Biochemist: What are the two sequences? I have the target, a glycerophosphodiester phosphodiesterase from Bacillales, or possibly one domain of it: MEQLVLDMVKKKGMQEQVFITSFDHYCLERVRQLDDTIGLGLINIGASPAFFPFAKEIHCGYMSIEHQHITEPFIHRCAEEGIQLISWTVNQESDMKLAAQYPSLLICTNELELWAKVSGQNG

And the starting nanobody, numbered sequentially along its chain: QVQLVESGGGLVQPGRSLRLSCAASGYILRYHPVAWYRQAPGKQRELVASIYIGGSTDYADSVKGRFTISRDNGKNTVYLQMNSLKPEDTAVYYCNVYGGGYWGQGTQVTVSS

Modelled complex:
Amino acid sequence: MEQLVLDMVKKKGMQEQVFITSFDHYCLERVRQLDDTIGLGLINIGASPAFFPFAKEIHCGYMSIEHQHITEPFIHRCAEEGIQLISWTVNQESDMKLAAQYPSLLICTNELELWAKVSGQNG
Amino acid sequence: QVQLVESGGGLVQPGRSLRLSCAASGYILRYHPVAWYRQAPGKQRELVASIYIGGSTDYADSVKGRFTISRDNGKNTVYLQMNSLKPEDTAVYYCNVYGGGYWGQGTQVTVSS
Repeated sequence: MEQLVLDMVKKKGMQEQVFITSFDHYCLERVRQLDDTIGLGLINIGASPAFFPFAKEIHCGYMSIEHQHITEPFIHRCAEEGIQLISWTVNQESDMKLAAQYPSLLICTNELELWAKVSGQNG
Repeated sequence: QVQLVESGGGLVQPGRSLRLSCAASGYILRYHPVAWYRQAPGKQRELVASIYIGGSTDYADSVKGRFTISRDNGKNTVYLQMNSLKPEDTAVYYCNVYGGGYWGQGTQVTVSS
């Protein structure tokens, strides 16, 4: 599976346009063993400080965490480690207002027009 | 593998200025948040300054008012202007995009009389 996905990305010339994310962290290890350039993203519901040594080992630059488990210390640790933190799935205006306080944080949302309004208010 | 290359470090006296440069191949830097970090001997790497896609910036308290991060999209380069340098600013300075996954060699800044 992993090799087939990597072959397709390379055939399409998309290596700089995609990153591979997974809840299966062993999958991320296998992808990195096959390719040392593609971006990787670790997905999990909970946030854990244990993810940072793992991410360093496999050169994983992204963490995608369920928004209710993201804390301010975790946001700051990601920025300090050069990791792009992604919050999912942020659909409610109140949750968007909280996320917009952190310029380093990206969100996944089904409400793009609402996000544009909220994030534009914060500049 | 894509890496950013830091340059512009050196040995300077306290109170002087340096400008660090961060150049990339394989990234178009205007599409990425970019940050400068530093690491002094025996310490952990710390975040110094960030510039976000919309142009807003953040700074560590220790450098606020003295350092300025900026981006020149035409040159695909991010800069760190460091004014009023102090001995405690001595470190290896690194740049990276958020999500980059790899770190370069950095550029040494030494502030000493």

Where do they meet?

Structural biologist: Every structure and effect on binding here is a computational judgment, not a measurement. The nanobody's CDR3 runs past the target's Gly82, Gln84, His59 and Asp36. Its framework meets the helix carrying target Ala79 and Glu80, and CDR2 reaches target Pro103 and Ser104.

Biochemist: How does Pro33→Phe in the nanobody rank against the starting design?

Structural biologist: Far below it in predicted binding. Pro33, in CDR1, only grazes the target's Gln84, and the mutant has no reliable placement on the target. A large ring may not fit there.

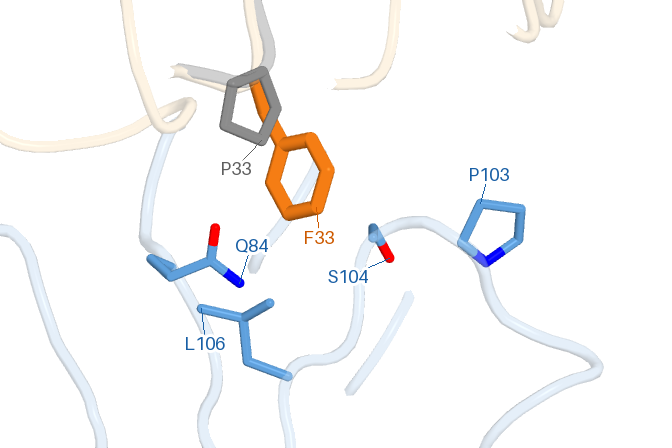
Pro33→Phe overlaid on the earlier pose near Gln84 and Leu106, with the old side chain gray, the new one orange and target residues blue. Throughout, dashed lines are the polar contacts of just the one model drawn; a bond that most other predictions lack is treated as absent in the text.

Biochemist: How would Tyr52→Asn/Tyr98→Phe/Tyr102→Gly change engagement?

Structural biologist: It is predicted to weaken greatly, leaving no convincing complex. Tyr52 in CDR2 lies against target Pro103 and Ser104. In CDR3, Tyr98 covers target Ala79, Gln84 and Ser104, while Tyr102 rests on His59 and hydrogen-bonds to the Asp36 backbone. Losing two rings is plausibly costly, but the mutations can't be separated.

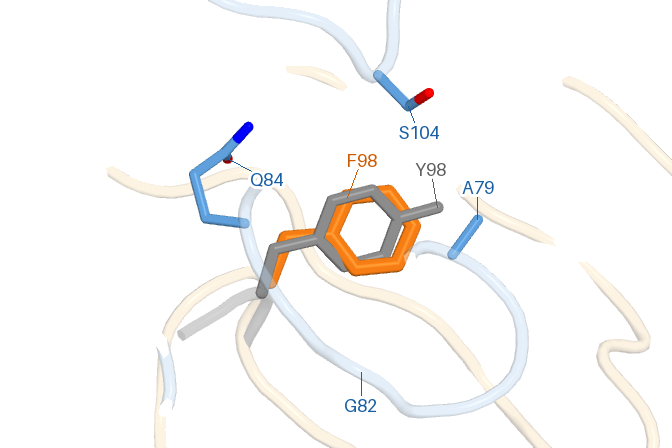
Tyr98→Phe overlaid on the earlier pose, with target Ala79, Gly82, Gln84 and Ser104.

Biochemist: What does Gly26→Asn/Ile28→Thr/Pro33→Thr do to affinity?

Structural biologist: The predicted effect is positive, so this becomes the parent sequence. These CDR1 positions remain peripheral: 26 brushes target Glu16, 33 brushes Gln84, and 28 has no lasting contact. Elsewhere, nanobody Tyr98 gains target Gly82 and leaves Ser104, and nanobody Leu47 leaves Ala79. The binder may be seated a little differently, though the contacts don't clearly explain the gain.

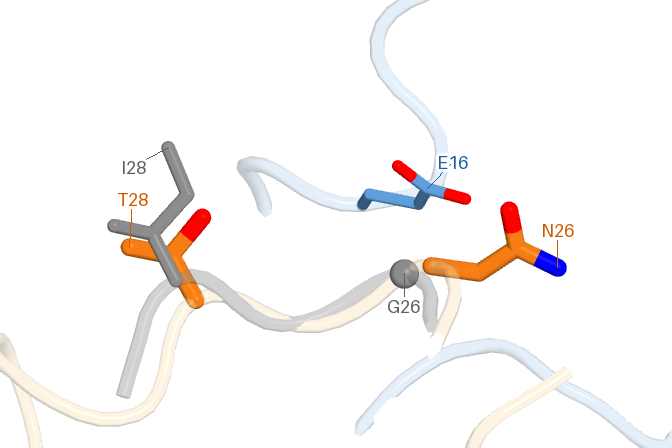
Gly26→Asn and Ile28→Thr, shown with target Glu16.

Biochemist: Where does Gly101→Arg rank against that parent?

Structural biologist: Below it, by prediction. In CDR3, Gly101 makes a backbone hydrogen bond to target His59. Arginine instead forms a salt bridge with Glu16, bonds to the Thr37 backbone and lies along Thr37, Ile38 and Gly39. But the pose shifts, and nanobody Tyr37 loses its contact with Glu80 and its hydrogen bond to the Gly82 backbone. The new interactions apparently don't repay those losses.

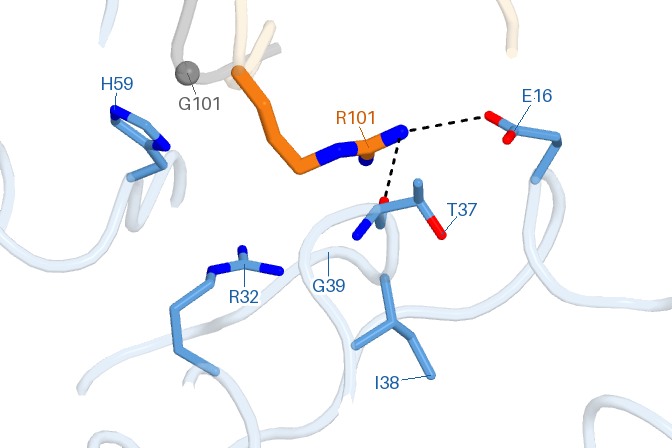
Gly101→Arg with target Glu16, Thr37, Ile38, Gly39 and His59.

Biochemist: And engagement with Gly99→Val?

Structural biologist: Expected to be much weaker, with no trustworthy pose. Gly99 in CDR3 hydrogen-bonds to target Gly82, backbone to backbone. Such a close approach probably leaves no room for a branched side chain.

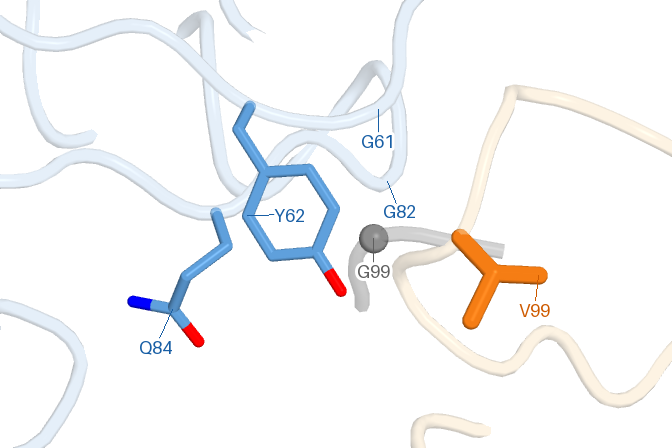
Gly99→Val with target Gly61, Tyr62, Gly82 and Gln84.

Biochemist: Does the reversion Asn26→Gly affect affinity?

Structural biologist: The computed effect is about null, and the parent keeps Asn26. Either residue only skims target Glu16. That suggests the earlier CDR1 gain owes more to Thr28, Thr33 or both.

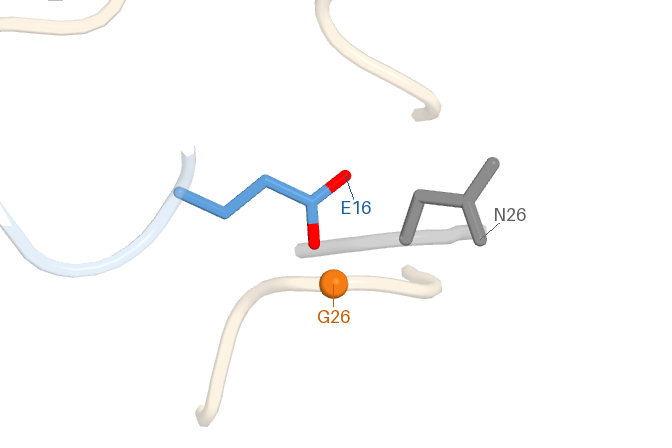
Asn26→Gly beside target Glu16.

Biochemist: How does His32→Tyr compare with the parent sequence?

Structural biologist: Its predicted binding ranks far lower, and it finds no dependable position. His32 in CDR1 has only a glancing contact with target Tyr62, which explains little. The larger ring might crowd the interface or disturb its own loop.

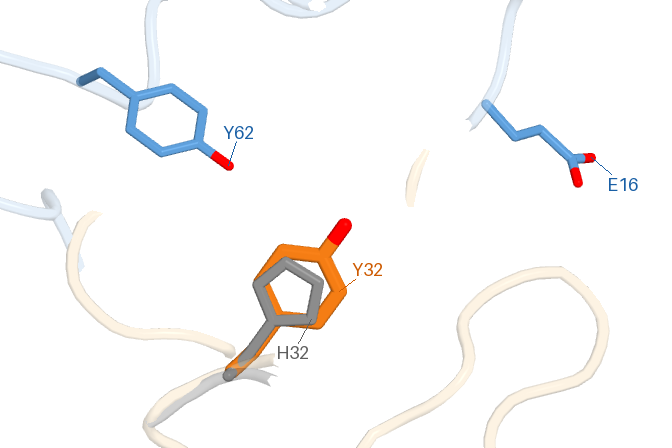
His32→Tyr overlaid on the earlier pose, with target Glu16 and Tyr62.

Biochemist: What would Ile53→Met do to engagement?

Structural biologist: Weaken it sharply, in the prediction. Both side chains at this CDR2 position just reach target Leu106. Nanobody Leu47 regains Ala79, but Gly101 loses its backbone bond to target His59. The damage may therefore be indirect, through a change in how the loops sit.

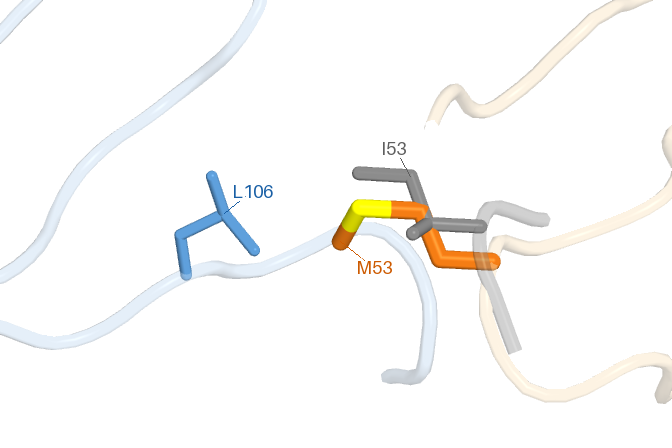
Ile53→Met beside target Leu106.

Biochemist: Which way does Tyr52→Trp/Gly99→Val move affinity?

Structural biologist: Steeply down, as computed, with no credible docking. The pair alters the ring against target Pro103 and Ser104 and the glycine bonded to Gly82. Val99 alone already does this much harm, so we learn little about tryptophan.

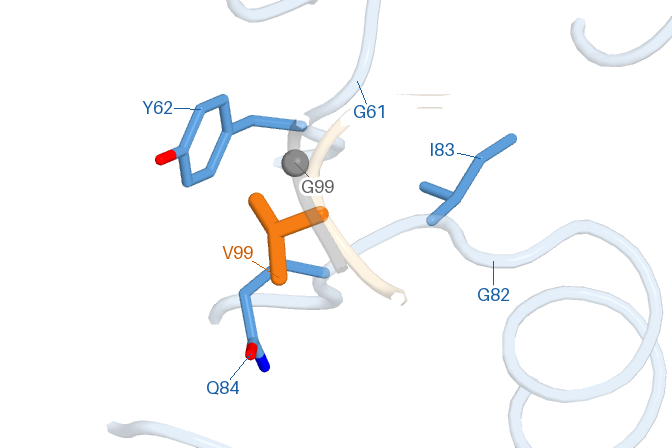
Gly99→Val overlaid on the earlier pose, with target Tyr62, Gly82, Ile83 and Gln84.

Biochemist: Where would Tyr52→Trp/Tyr102→Phe rank?

Structural biologist: Far beneath the parent in predicted binding, again without a reliable pose. Tryptophan may be too bulky against target Pro103 and Ser104. Phenylalanine keeps a ring for His59 but lacks the hydroxyl to bond with the Asp36 backbone. Either could be responsible.

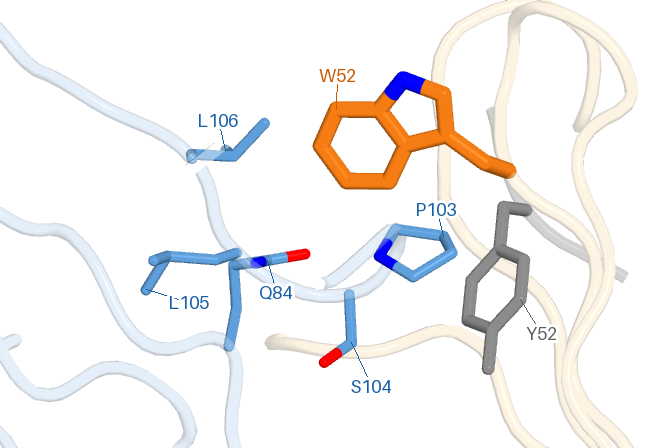
Tyr52→Trp with target Gln84, Pro103, Ser104 and Leu106.

Biochemist: How does engagement respond to Gly99→Asn/Gly101→Thr?

Structural biologist: Modelled engagement falls heavily, and no clear binding mode emerges. These glycines bond through their backbones to target Gly82 and His59. Even polar side chains may obstruct that approach, or disfavor backbone angles that glycine adopts easily.

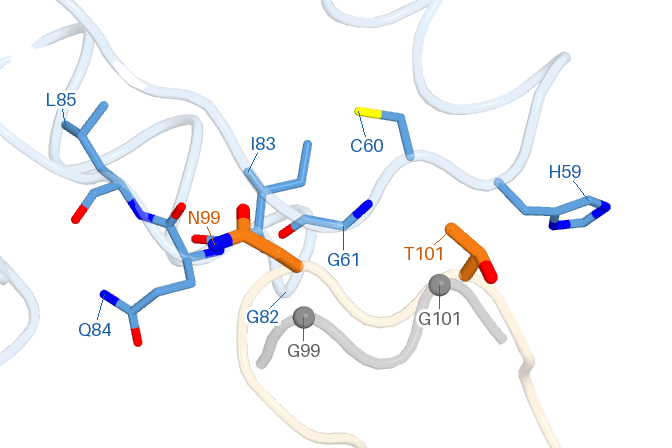
Gly99→Asn/Gly101→Thr overlaid on the earlier pose, with target His59, Gly61, Gly82 and Gln84.

Biochemist: What is the effect of Tyr52→Gln/Tyr98→Phe/Gly99→Val on affinity?

Structural biologist: Strongly negative by prediction, with the placement uncertain. Glutamine removes the ring facing target Pro103 and Ser104, and phenylalanine trims the tyrosine covering Ala79, Gly82, Ile83 and Gln84. Val99 suffices to explain the result, so the other two can't be judged.

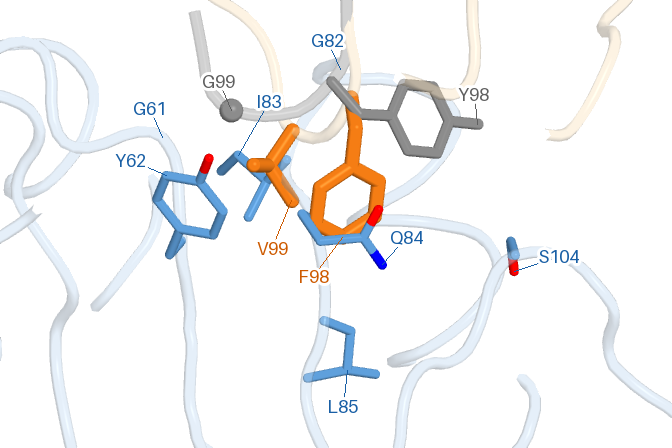
Tyr98→Phe and Gly99→Val overlaid on the earlier pose, with target Gly82, Ile83, Gln84 and Ser104.

Biochemist: How does Gly99→Ala rank?

Structural biologist: Far under the parent in computed binding. With just a methyl group added, the backbone pairing with target Gly82 gives way to no settled pose. Together with valine, this suggests the position needs glycine itself, for space or for conformation.

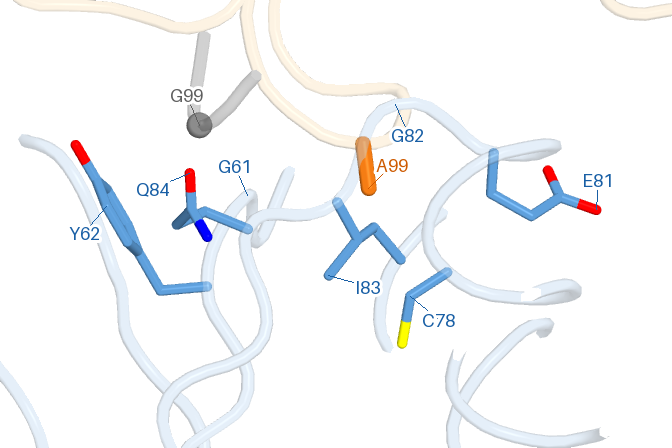
Gly99→Ala overlaid on the earlier pose, with target Gly61, Tyr62, Gly82 and Gln84.

Biochemist: Would Tyr98→Met alter engagement?

Structural biologist: It is expected to weaken it. Methionine still touches target Ala79, Gly82 and Gln84, but loses Ile83. A flexible chain probably covers this patch less well than a flat, rigid ring.

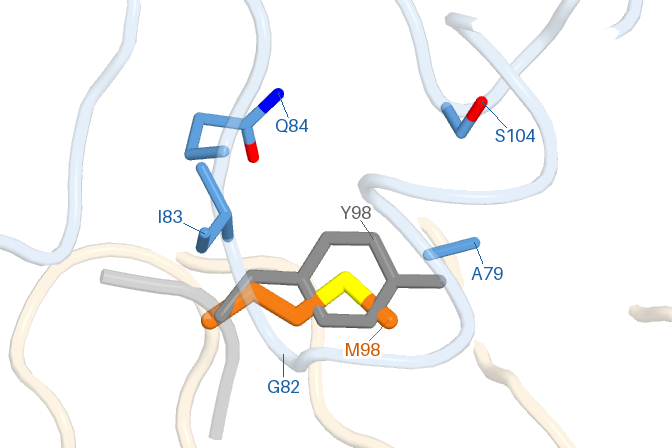
Tyr98→Met with target Ala79, Gly82, Ile83 and Gln84.

Biochemist: What about affinity with Tyr52→Ser/Ser56→Asn?

Structural biologist: A large predicted loss, and no believable complex. In CDR2, Ser56 scarcely reaches target Pro103, whereas Tyr52 leans on both Pro103 and Ser104. Aromatic rings stack well against proline, so losing the ring is the likelier cause, though it isn't isolated.

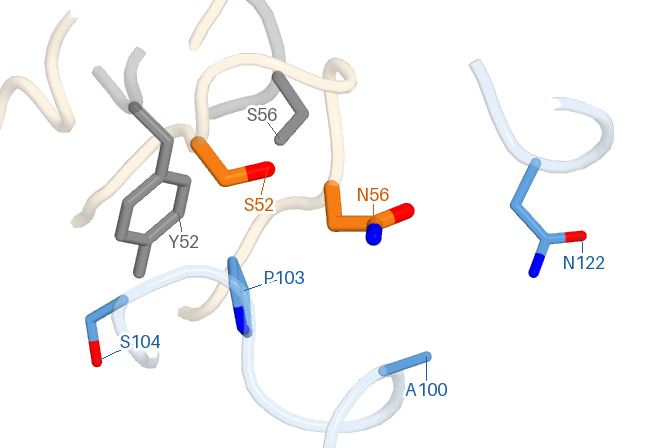
Tyr52→Ser/Ser56→Asn with target Ala100, Pro103, Ser104 and Asn122.

Biochemist: How does Arg30→Lys/Gly100→Asn stand against the parent?

Structural biologist: Above it in predicted binding, and it becomes the parent sequence. Neither position, in CDR1 and CDR3 respectively, holds a lasting target contact before or after. Nanobody Leu47 regains target Ala79, but it does that in the Met53 mutant too, so the contacts leave the gain unexplained. Loop shape may matter, and neither mutation can take the credit alone.

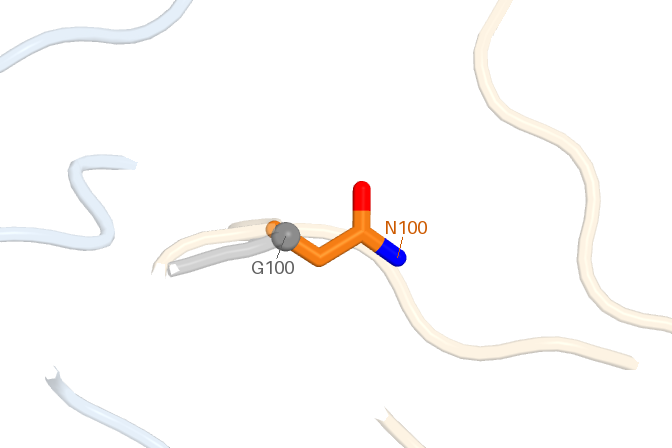
Gly100→Asn, with no target residue close enough to be drawn.

Biochemist: How would Tyr52→Phe/Ile53→Thr/Tyr102→His change engagement?

Structural biologist: The prediction is weaker engagement. Phe52 keeps target Pro103 and Ser104. His102 keeps His59 and the Asp36 backbone bond, though it no longer rests against Asp36. Thr53 gives up the contact that Ile53 makes with Leu106 in this parent, while nanobody Tyr98 picks up Ser104. Rings of similar size seem to preserve the pose, and the reduced packing at 53 and 102 may be the cost.

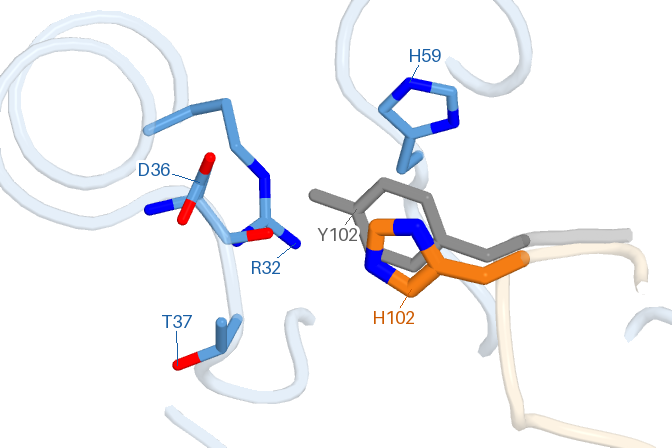
Tyr102→His with target Arg32, Asp36, Thr37 and His59.

Biochemist: What does Tyr98→Phe alone do to affinity?

Structural biologist: The predicted effect is positive, and the mutation is kept. Phenylalanine covers the same target residues, Ala79, Gly82, Ile83 and Gln84, and nanobody Gln1 gains contact with target Thr37. Tyrosine's hydroxyl has no evident hydrogen-bond partner, so removing it may spare the cost of burying a polar group. The earlier mutants containing Phe98 probably suffered from their other mutations.

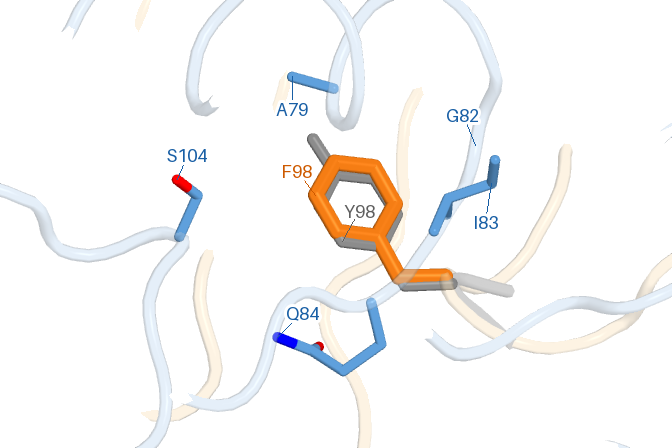
Tyr98→Phe with target Ala79, Gly82, Ile83, Gln84 and Ser104.

Biochemist: Which design is best overall?

Structural biologist: That one, carrying Gly26→Asn/Ile28→Thr/Arg30→Lys/Pro33→Thr/Tyr98→Phe/Gly100→Asn. Its interface is confidently modelled, and its predicted binding is far better than the starting design's. The sequence is: QVQLVESGGGLVQPGRSLRLSCAASNYTLKYHTVAWYRQAPGKQRELVASIYIGGSTDYADSVKGRFTISRDNGKNTVYLQMNSLKPEDTAVYYCNVFGNGYWGQGTQVTVSS

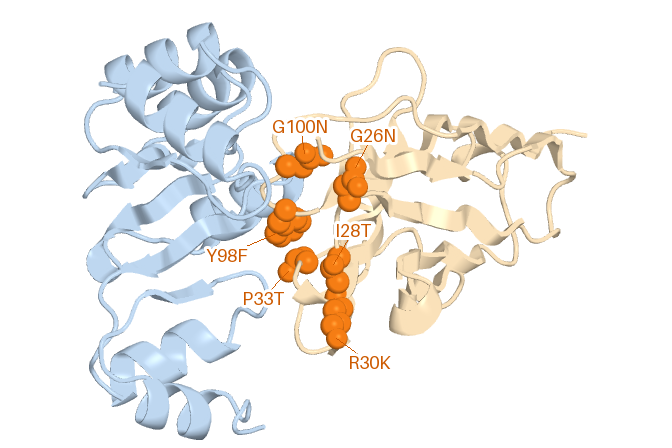
The final complex, with the target pale blue, the nanobody pale orange and side chains that differ from the start as orange spheres.

Biochemist: So what does this target want from a binder?

Structural biologist: The predictions favor a CDR3 that lies close against it, with glycines at 99 and 101 bonding through their backbones to target Gly82 and His59. They favor an aromatic ring at binder position 98, preferably phenylalanine, over target Ala79 and Gly82 to Gln84. Tyrosine suits 52, against target Pro103 and Ser104, and 102, where it meets target His59 and the Asp36 backbone, though both were changed only in combinations. Isoleucine is favored at 53, near target Leu106. The framework's Tyr37 and Leu47 hold the target around Ala79 and Glu80.

Avoid side chains at binder position 99, larger rings at 32 and 33, methionine at 53 or 98, and a salt bridge from 101 that displaces the pose. Modest changes outside the main contacts can help, but the predictions favor leaving those backbone bonds and aromatic contacts intact.